# Stepwise Mutations in a Nanobody Against an ABM Domain-Containing Protein

The target is an ABM domain-containing protein from Corynebacterium, and the sequence shown may be only one domain of it. The binder is a nanobody, and residues are numbered sequentially along each chain as shown.

Target sequence: MHIVNIRFKPKAKYVDTFRYTVDKFTESTRAEEGCLYFDWFRNTDYPGEYLVIGVWTDEGAKEHIKSEHYTRAQETLPPLLQQTPMIIQSEFSKKKGWERFSEFTVY

Starting nanobody: EVQLVESGGGLVQAGGFLRLSCELRGSKLSDYTMAWFRQAPGKEREFVAGMYTSAYYEEFVKGRFTISRDNAKSTVYLQMSSLKPEDTAIYFCARDKGYGPIFEEENYAYWGRGTQVTVSS

The predicted pose of the binder on its target:
Amino acid sequence: MHIVNIRFKPKAKYVDTFRYTVDKFTESTRAEEGCLYFDWFRNTDYPGEYLVIGVWTDEGAKEHIKSEHYTRAQETLPPLLQQTPMIIQSEFSKKKGWERFSEFTVY
Amino acid sequence: EVQLVESGGGLVQAGGFLRLSCELRGSKLSDYTMAWFRQAPGKEREFVAGMYTSAYYEEFVKGRFTISRDNAKSTVYLQMSSLKPEDTAIYFCARDKGYGPIFEEENYAYWGRGTQVTVSS
């Protein structure tokens, strides 16, 4: 499996609407057969920054970067951003998706 | 050929309600971000509401207007309530041309001819 963490910093006038700007891209990505997780988070200490976390199967990751919506995002998102996004990505074993963190058990 | 056909405009008293409709022809509605803009006499056209899956509203209509879509009927709606004289304008339906800020007029490739909404005191 592949996990991708990307930090986006939209230009000031686009910050508050950025989640809506990427809504079609997000729904298209979630609809991919090999997409296991894809969701957006906003930095509470720096609300001008968004984080996306995505998880794909090995084949799903290859299909994602070939997709029409990925190609369009590469063309349309950079002009809205302050800087090239930062990325941390990794490969890991298929059985290590999201798990309950038992040290913080909720009863 | 892509066409947008608005309907449902008219004259209402302040505090009244209207439901605008916009039929998208020549495109699959579920593929597009759709928006409503309005233009009052002597003013520039302004964003009102838009959606792909989630709806975004300008502040001056929050809580009063609801945008929705019916993909099976290829139609977008604007349910307008608590109407004020300031809401008097021509209302336009628009279809996006790609990925861009939902509120920017430049991100919309196709437009209807508009439907008049007039709110009397």

Structures and effects alike are computed: each effect comes from comparing how well a model rates the predicted interfaces, and none has been measured in a laboratory.

## 1. Tyr99Phe and Pro101Ala

The first design changes two residues of CDR3, the third binding loop: Tyr99Phe and Pro101Ala. It scores far below the parent, which here is the starting nanobody, so neither mutation is kept.

In the parent, the binder's Tyr99 lies against target residues Lys24, Phe25, His69, Arg72 and Thr76, while its Pro101 rests on Tyr14 and Leu80 of the target. For the double mutant, the model gives no placement reliable enough to read new contacts from. Phenylalanine keeps the ring but loses the hydroxyl, and alanine keeps little of proline's bulk. Losing contact surface at 101 may be part of the cost, but the pair cannot be separated.

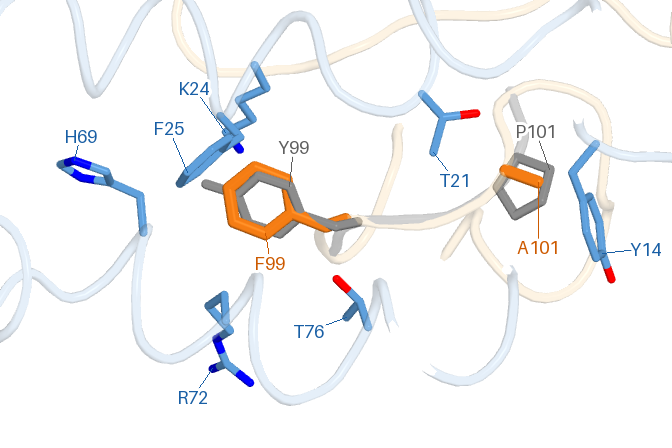
Close-up of Tyr99Phe and Pro101Ala, with the old side chains in gray, the new ones in orange and target residues including Lys24, Arg72, Thr76 and Tyr14 in blue. Dashes in these pictures mark polar contacts in a single prediction; a bond that most other predictions lack is treated as absent in the text.

## 2. Tyr32Leu and Tyr56Val

This design replaces two tyrosines, with Tyr32Leu in CDR1 and Tyr56Val in CDR2. It is expected to be a much weaker binder than the parent, and the starting nanobody stays in place.

The two tyrosines do different amounts of work. Tyr32 has only marginal contact with the target's Lys24, whereas Tyr56 sits firmly against Thr17 and Tyr20. Again the model offers no trustworthy pose for the mutant. Valine is much smaller than tyrosine and has no aromatic ring, so it probably covers less of Thr17 and Tyr20. Leucine at 32 could also contribute, and this design alone cannot tell.

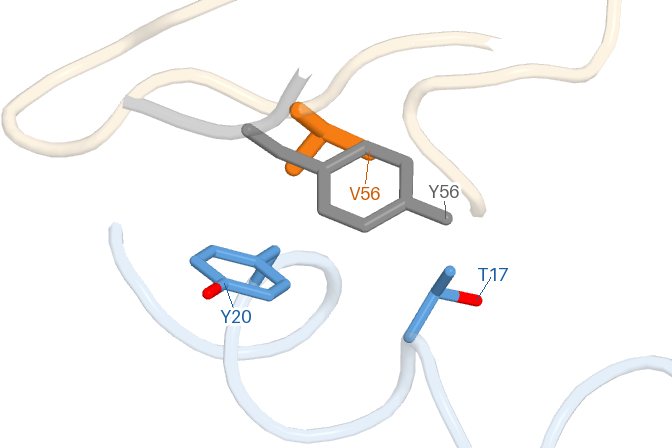
Close-up of Tyr56Val beside target residues Thr17 and Tyr20.

## 3. Tyr99Phe and Ile102Ala

Here Tyr99Phe is paired with a different CDR3 mutation, Ile102Ala. The combination is expected to reduce affinity sharply, and the parent is unchanged.

Tyr99 has the same broad set of target neighbors as before: Lys24, Phe25, His69, Arg72 and Thr76. Ile102 packs against the target's Tyr20. No dependable mutant pose emerges, so the replacement contacts are unknown. Cutting isoleucine back to alanine removes most of a nonpolar side chain, which plausibly leaves Tyr20 less well covered. Tyr99Phe has now appeared in two poor designs, but never alone, so its own effect remains open.

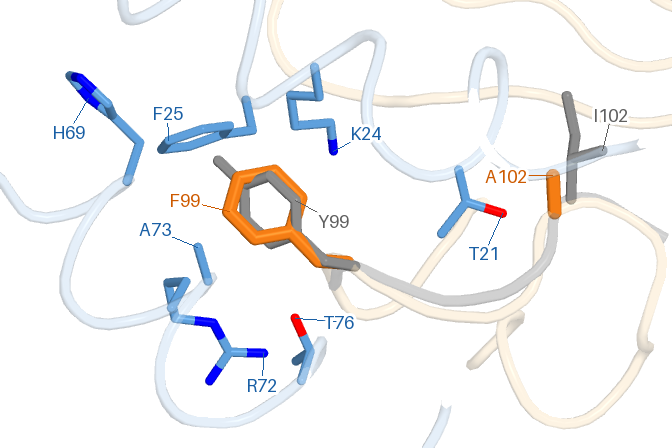
Close-up of Tyr99Phe and Ile102Ala near target residues including Lys24, Phe25, Arg72 and Thr76.

## 4. Pro101Met and Glu104Met

Both mutations in this design introduce methionine into CDR3: Pro101Met and Glu104Met. The result scores far below the parent, and neither is carried forward.

Pro101 contacts the target's Tyr14 and Leu80. Glu104 forms a salt bridge with Lys13 of the target, and it also hydrogen-bonds to Tyr14 and packs against it. The mutant's pose is too uncertain to show what replaces these contacts. Methionine is uncharged, so it cannot form the salt bridge to Lys13, which may account for some of the loss. The change at 101 could matter just as much.

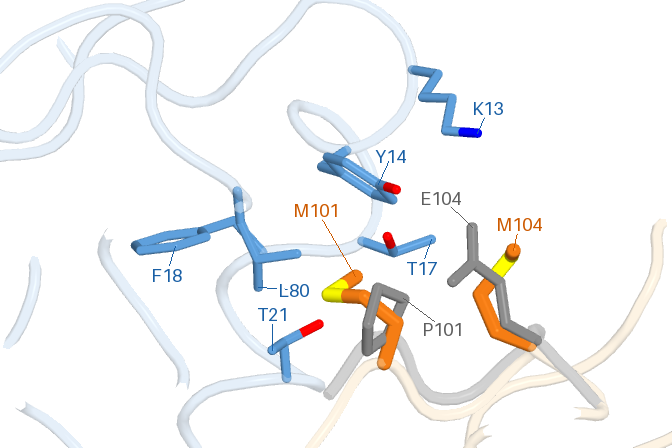
Close-up of Pro101Met and Glu104Met, laid onto the earlier design's pose, with target residues including Lys13, Tyr14 and Leu80.

## 5. Tyr32Asp

This design carries a single CDR1 mutation, Tyr32Asp. It is expected to be a weaker binder than the parent, by a plain margin rather than a drastic one, and Tyr32 stays.

Tyr32 makes only slight contact with the target's Lys24, and Asp32 makes no lasting contact at all. Elsewhere, the backbone of Tyr99 gains a hydrogen bond to Thr76, while Asp96 of the binder loses its salt bridge with Lys24. An acidic residue might look like a good partner for a lysine, yet no such pairing appears. Aspartate is also smaller than tyrosine and lacks its ring, so the lost bulk may outweigh the added charge.

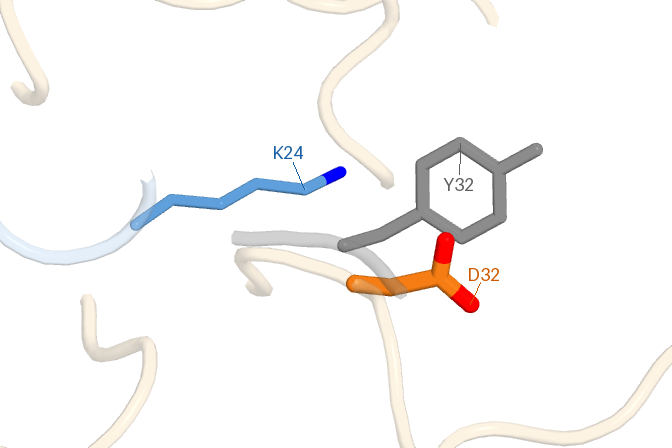
Close-up of Tyr32Asp near target residue Lys24.

## 6. Ile102Leu

The only mutation here is Ile102Leu, in CDR3. It scores level with the parent, so there is no reason to adopt it, and isoleucine remains.

Before and after, residue 102 packs against the target's Tyr20. Isoleucine and leucine are the same size and equally nonpolar, differing only in where the side chain branches. That similarity probably explains why the exchange is neutral.

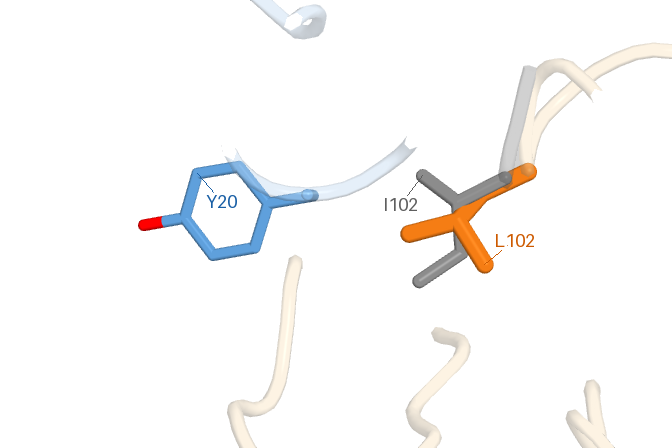
Close-up of Ile102Leu against target residue Tyr20.

## 7. Ser54Asn

This design makes one CDR2 mutation, Ser54Asn. It scores above the parent and becomes the new parent, so Asn54 is carried forward.

Ser54 already packs against the target's Tyr20, and its backbone hydrogen-bonds to Asp23. Asn54 keeps both contacts, and adds packing against Asp23 and a side-chain hydrogen bond to it. Asparagine is longer than serine and ends in a polar amide, which likely lets it engage Asp23 more fully.

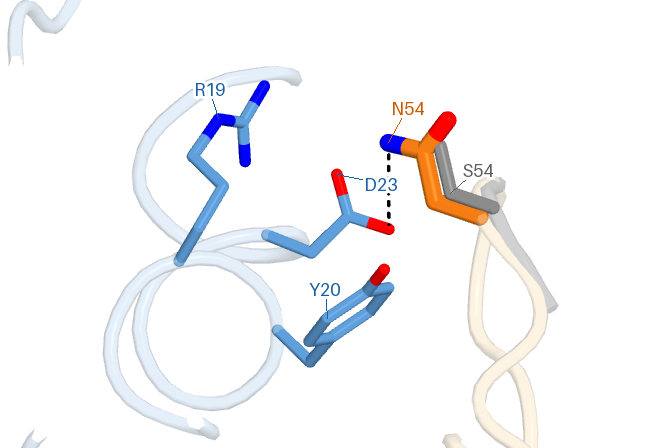
Close-up of Ser54Asn near target residues Arg19, Tyr20 and Asp23.

## 8. Asp31Gly and Phe103Tyr

Two loops change together in this design, with Asp31Gly in CDR1 and Phe103Tyr in CDR3. It is expected to be a much weaker binder, and the Asn54 design remains the parent.

The backbone of Asp31 hydrogen-bonds to the target's Lys24, but Gly31 keeps only slight contact with that lysine. Phe103 packs against Tyr14 and Thr17. Tyr103 preserves that packing and adds a side-chain hydrogen bond to the backbone of Lys13, while Glu104 loses its salt bridge with the same lysine. Glycine makes a chain more flexible, so the CDR1 contact may be harder to hold. Even so, the mutations arrived together and the blame cannot be assigned.

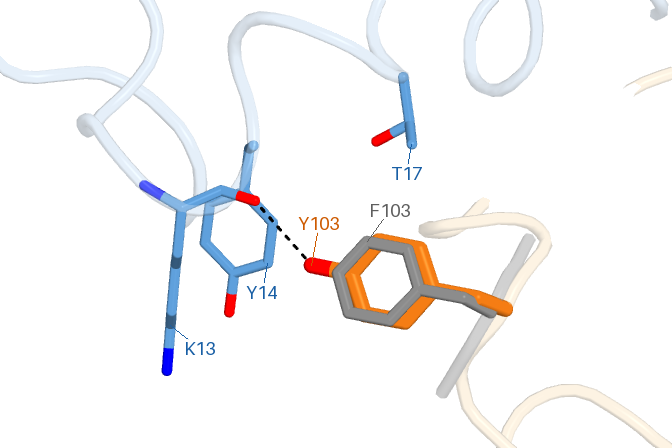
Close-up of Phe103Tyr near target residues Lys13, Tyr14 and Thr17.

## 9. Thr53Val and Phe103Gly

This design combines Thr53Val in CDR2 with Phe103Gly in CDR3. The pair is expected to enhance affinity, and both mutations join Asn54 in the new parent.

Val53 retains what Thr53 had: a backbone hydrogen bond to the target's Asp23 and packing against Glu27. Gly103, by contrast, gives up the packing of Phe103 on Tyr14 and Thr17. The binder also loses two salt bridges, Asp96 with Lys24 and Glu104 with Lys13, and gains a backbone hydrogen bond from Ile102 to Thr21. On contacts alone, this looks like a net loss, so they do not fully explain the gain. One possibility is that removing the bulky ring at 103 lets the loop settle differently, but the two mutations are not tested apart.

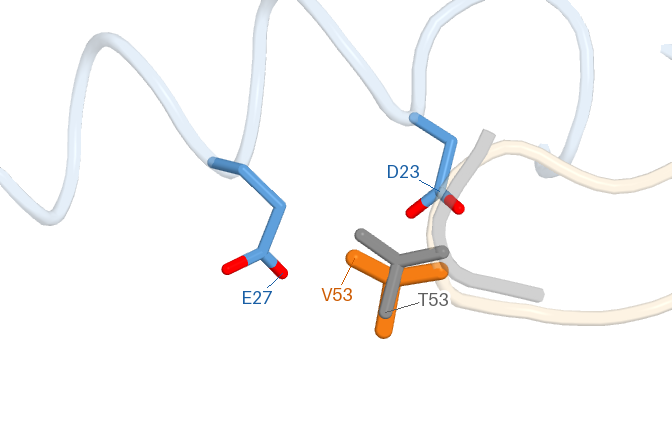
Close-up of Thr53Val near target residues Asp23 and Glu27.

## 10. Asp96Glu and Tyr99Leu

Both mutations here fall in CDR3: Asp96Glu and Tyr99Leu. The design scores below the parent, clearly though not drastically, and neither is adopted.

In the current parent, Asp96 has no stable target contact. Glu96 forms a salt bridge with Lys24, which by itself looks helpful. Tyr99 packs on Arg72 and Thr76, and Leu99 touches both of these plus Ala73. Leucine has neither tyrosine's aromatic ring nor its hydroxyl, and that loss may outweigh the extra contacts. The effect of Asp96Glu alone stays unknown.

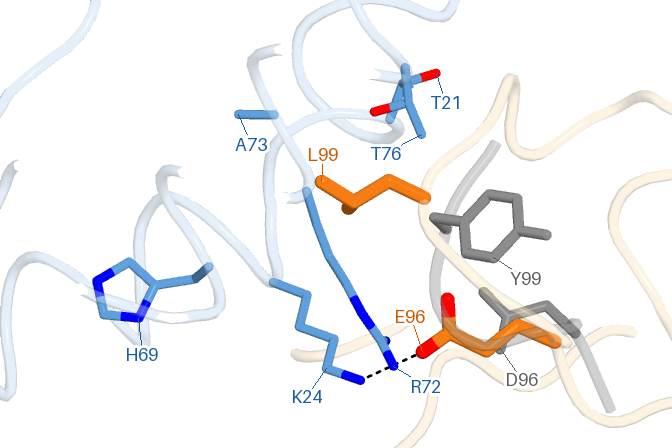
Close-up of Tyr99Leu and Asp96Glu near target residues including Lys24, Arg72, Ala73 and Thr76.

## 11. Val53Thr and Asn54Thr

This design places threonine at two neighboring CDR2 positions through Val53Thr and Asn54Thr. It is expected to reduce affinity sharply, so Val53 and Asn54 both stay.

Thr53 keeps the backbone hydrogen bond to the target's Asp23 and the packing on Glu27, and its side chain adds another hydrogen bond to Asp23. Thr54 still packs on Tyr20 and keeps its backbone bond to Asp23, but the side-chain bond and packing that Asn54 made there are gone. Threonine lacks asparagine's amide, which may be why residue 54 loses its side-chain hold on Asp23. The new bond from Thr53 does not make up the difference.

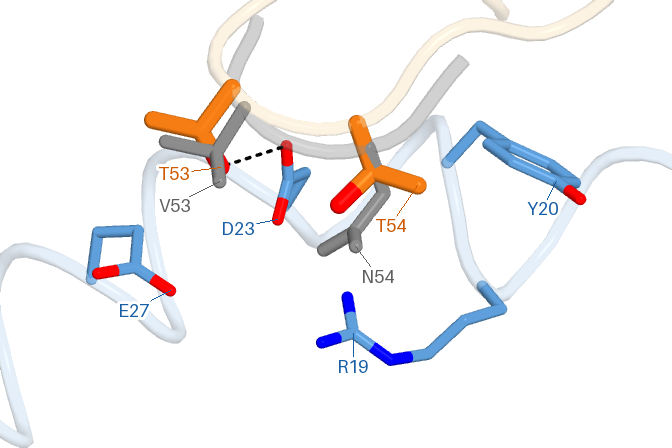
Close-up of Asn54Thr and Val53Thr near target residues Arg19, Tyr20, Asp23 and Glu27.

## 12. Gly98Arg and Pro101Ile

Two more CDR3 residues change here: Gly98Arg and Pro101Ile. The design scores far below the parent, and both original residues are retained.

Gly98 has only a faint contact with the target's Lys24. Arg98 gains a backbone hydrogen bond to Lys24 and a salt bridge with Glu68, and Asp96 regains its salt bridge with Lys24. Ile101 still packs on Tyr14 and Leu80, as Pro101 does. Against these gains, Ile102 loses its backbone bond to Thr21 and Glu104 its packing on Tyr14. Both glycine and proline strongly influence backbone shape, so replacing them may disturb the loop despite the added charge pairs.

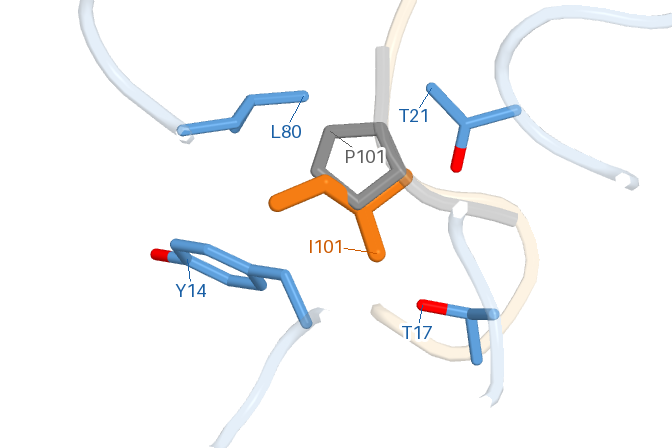
Close-up of Pro101Ile near target residues Tyr14, Thr17, Thr21 and Leu80.

## 13. Ile102Thr and Glu104Val

This design swaps polarity at two CDR3 positions, with Ile102Thr and Glu104Val. It is expected to be a much weaker binder, and the parent does not change.

Ile102 packs on the target's Thr17 and Tyr20, and its backbone hydrogen-bonds to Thr21. Thr102 makes more hydrogen bonds: its backbone bonds to Thr17 and Thr21, and its side chain to the backbones of Tyr20 and Thr21. It still packs on Tyr20 but no longer on Thr17. Val104 packs on Tyr14, just as Glu104 does. Threonine is smaller and more polar than isoleucine, so reduced nonpolar packing may cost more than the new bonds return, although Glu104Val may contribute.

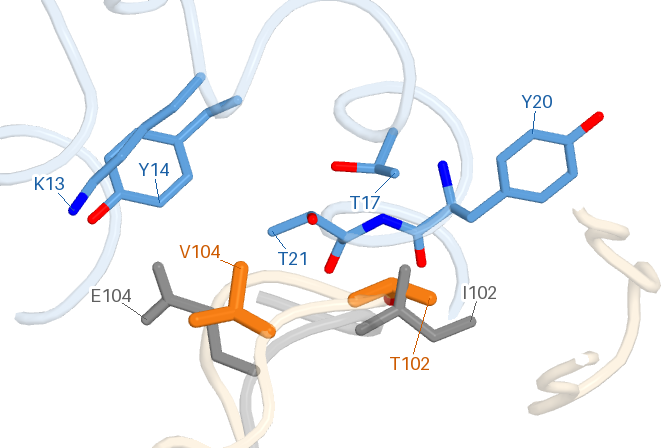
Close-up of Ile102Thr and Glu104Val near target residues including Tyr14, Thr17, Tyr20 and Thr21.

## 14. Tyr56Val

Tyr56Val returns, this time as the only mutation. It scores far below the parent, and Tyr56 stays.

Tyr56 packs on the target's Thr17 and Tyr20. As in the earlier pairing with Tyr32Leu, the model finds no pose for Val56 that can be trusted. Now, however, the predicted loss belongs to this mutation alone, at least in the current parent. Valine's smaller, non-aromatic side chain is a likely reason.

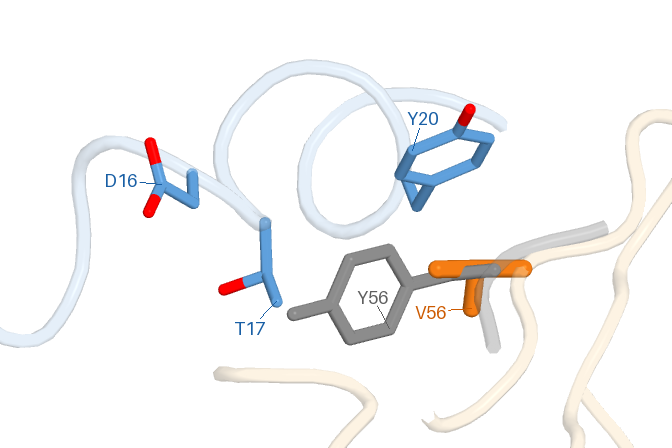
Close-up of Tyr56Val near target residues Asp16, Thr17 and Tyr20.

## 15. Ile102Leu

Ile102Leu is also tried again, now in the current parent. The design scores about the same as the parent, and isoleucine is kept.

Leu102 retains packing on the target's Tyr20 and the backbone hydrogen bond to Thr21, but loses contact with Thr17. Meanwhile, Glu104 regains its salt bridge with Lys13. The closely matched size and nonpolar character of the two residues again fit a neutral result.

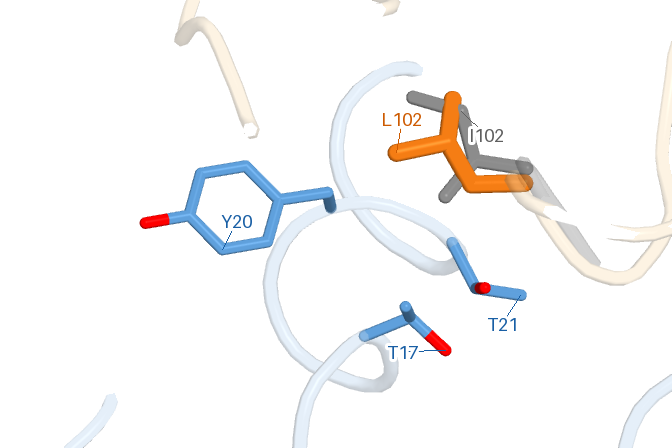
Close-up of Ile102Leu near target residues Thr17, Tyr20 and Thr21.

## 16. Pro101Asp

A single CDR3 mutation, Pro101Asp, defines this design. It is expected to reduce affinity, by a plain margin, so proline remains.

Pro101 packs on the target's Tyr14 and Leu80. Asp101 keeps Tyr14 and gains hydrogen bonds to Thr17 and Thr21, but gives up Leu80. A charged side chain is poorly suited to a greasy neighbor such as leucine, and the new polar contacts apparently do not compensate.

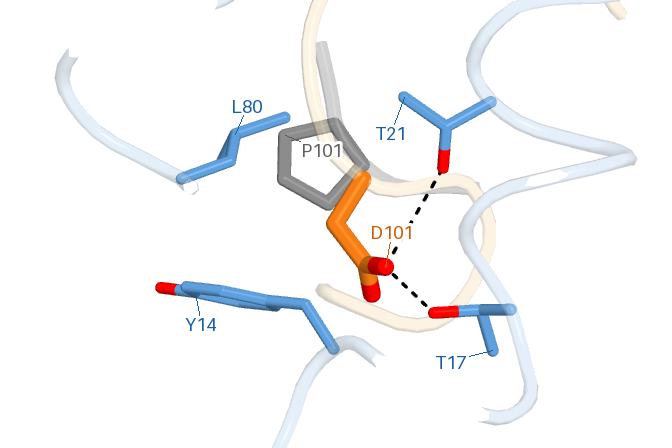
Close-up of Pro101Asp near target residues Tyr14, Thr17, Thr21 and Leu80.

## 17. Val53Ile and Tyr56Ser

The mutations here are both in CDR2: Val53Ile and Tyr56Ser. The design scores far below the parent, and neither is kept.

Ile53 reproduces Val53's contacts, a backbone hydrogen bond to the target's Asp23 and packing on Glu27. Ser56 still touches Tyr20 but loses Thr17, which Ile102 also stops contacting. Asp96 regains its salt bridge with Lys24, and Tyr99 adds packing on Phe25. Serine is far smaller than tyrosine, so the lost coverage at 56 is a plausible cause, though Val53Ile is not isolated.

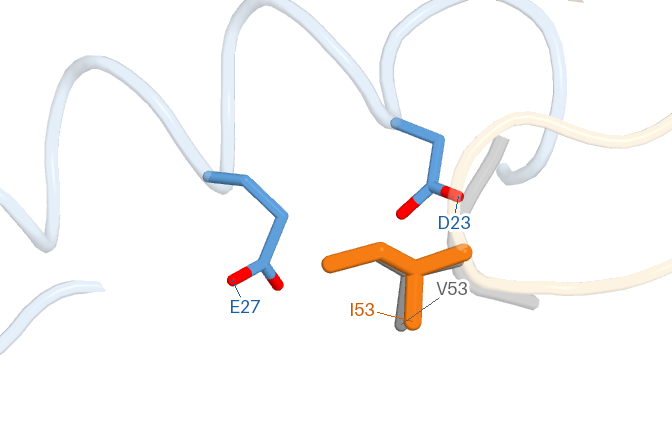
Close-up of Val53Ile near target residues Asp23 and Glu27.

## The final design

The best design is the parent that emerged from the ninth round, carrying Thr53Val, Ser54Asn and Phe103Gly. It scores far above the starting nanobody, though confidence in its predicted interface is only moderate.

Final nanobody: EVQLVESGGGLVQAGGFLRLSCELRGSKLSDYTMAWFRQAPGKEREFVAGMYVNAYYEEFVKGRFTISRDNAKSTVYLQMSSLKPEDTAIYFCARDKGYGPIGEEENYAYWGRGTQVTVSS

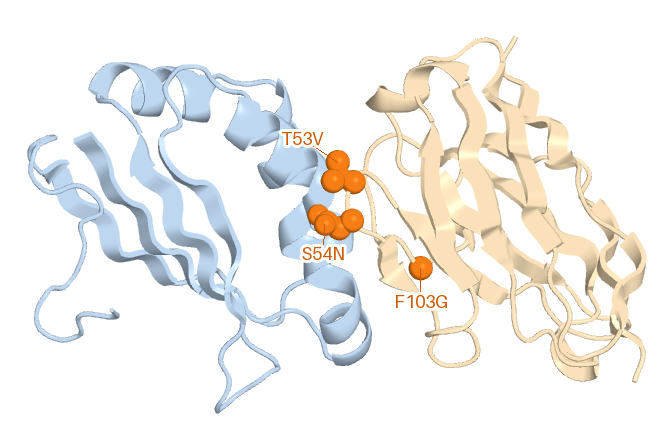
The whole final complex, with the target in pale blue, the binder in pale orange and the side chains that differ from the start as orange spheres.

## What this target wants from a binder

The predictions favor a nanobody that covers a largely helical surface with well-fitted side chains, using polar groups where they have a clear partner.

In CDR2, position 56 favors a large aromatic residue against Thr17 and Tyr20. Valine fares badly there even alone, and serine does so alongside another change. Position 54 favors asparagine, whose side chain reaches Asp23. Valine at 53 belongs to the best design, but its separate contribution is unproven.

In CDR3, position 102 favors a mid-sized nonpolar residue over Tyr20. Isoleucine and leucine are interchangeable, while alanine and threonine appear only in poor pairs. Proline is the favored choice at 101, beside Tyr14 and Leu80: aspartate alone is worse, and alanine, methionine and isoleucine all occur in much weaker combinations. Tyrosine at 99 is the safer choice near Arg72 and Thr76, although its replacements were never tested alone. Glycine at 103 accompanies a gain, so an aromatic residue there does not seem necessary.

In CDR1, tyrosine at 32 is preferred over aspartate despite its slight contact. Asp31 is best left alone, though its one replacement came with a second mutation.

What to avoid is shrinking the side chains that cover Tyr20, or putting charge beside Leu80. Nor should extra salt bridges or hydrogen bonds be trusted by themselves: several weaker designs gain them, while the best design does without the starting salt bridges to Lys13 and Lys24.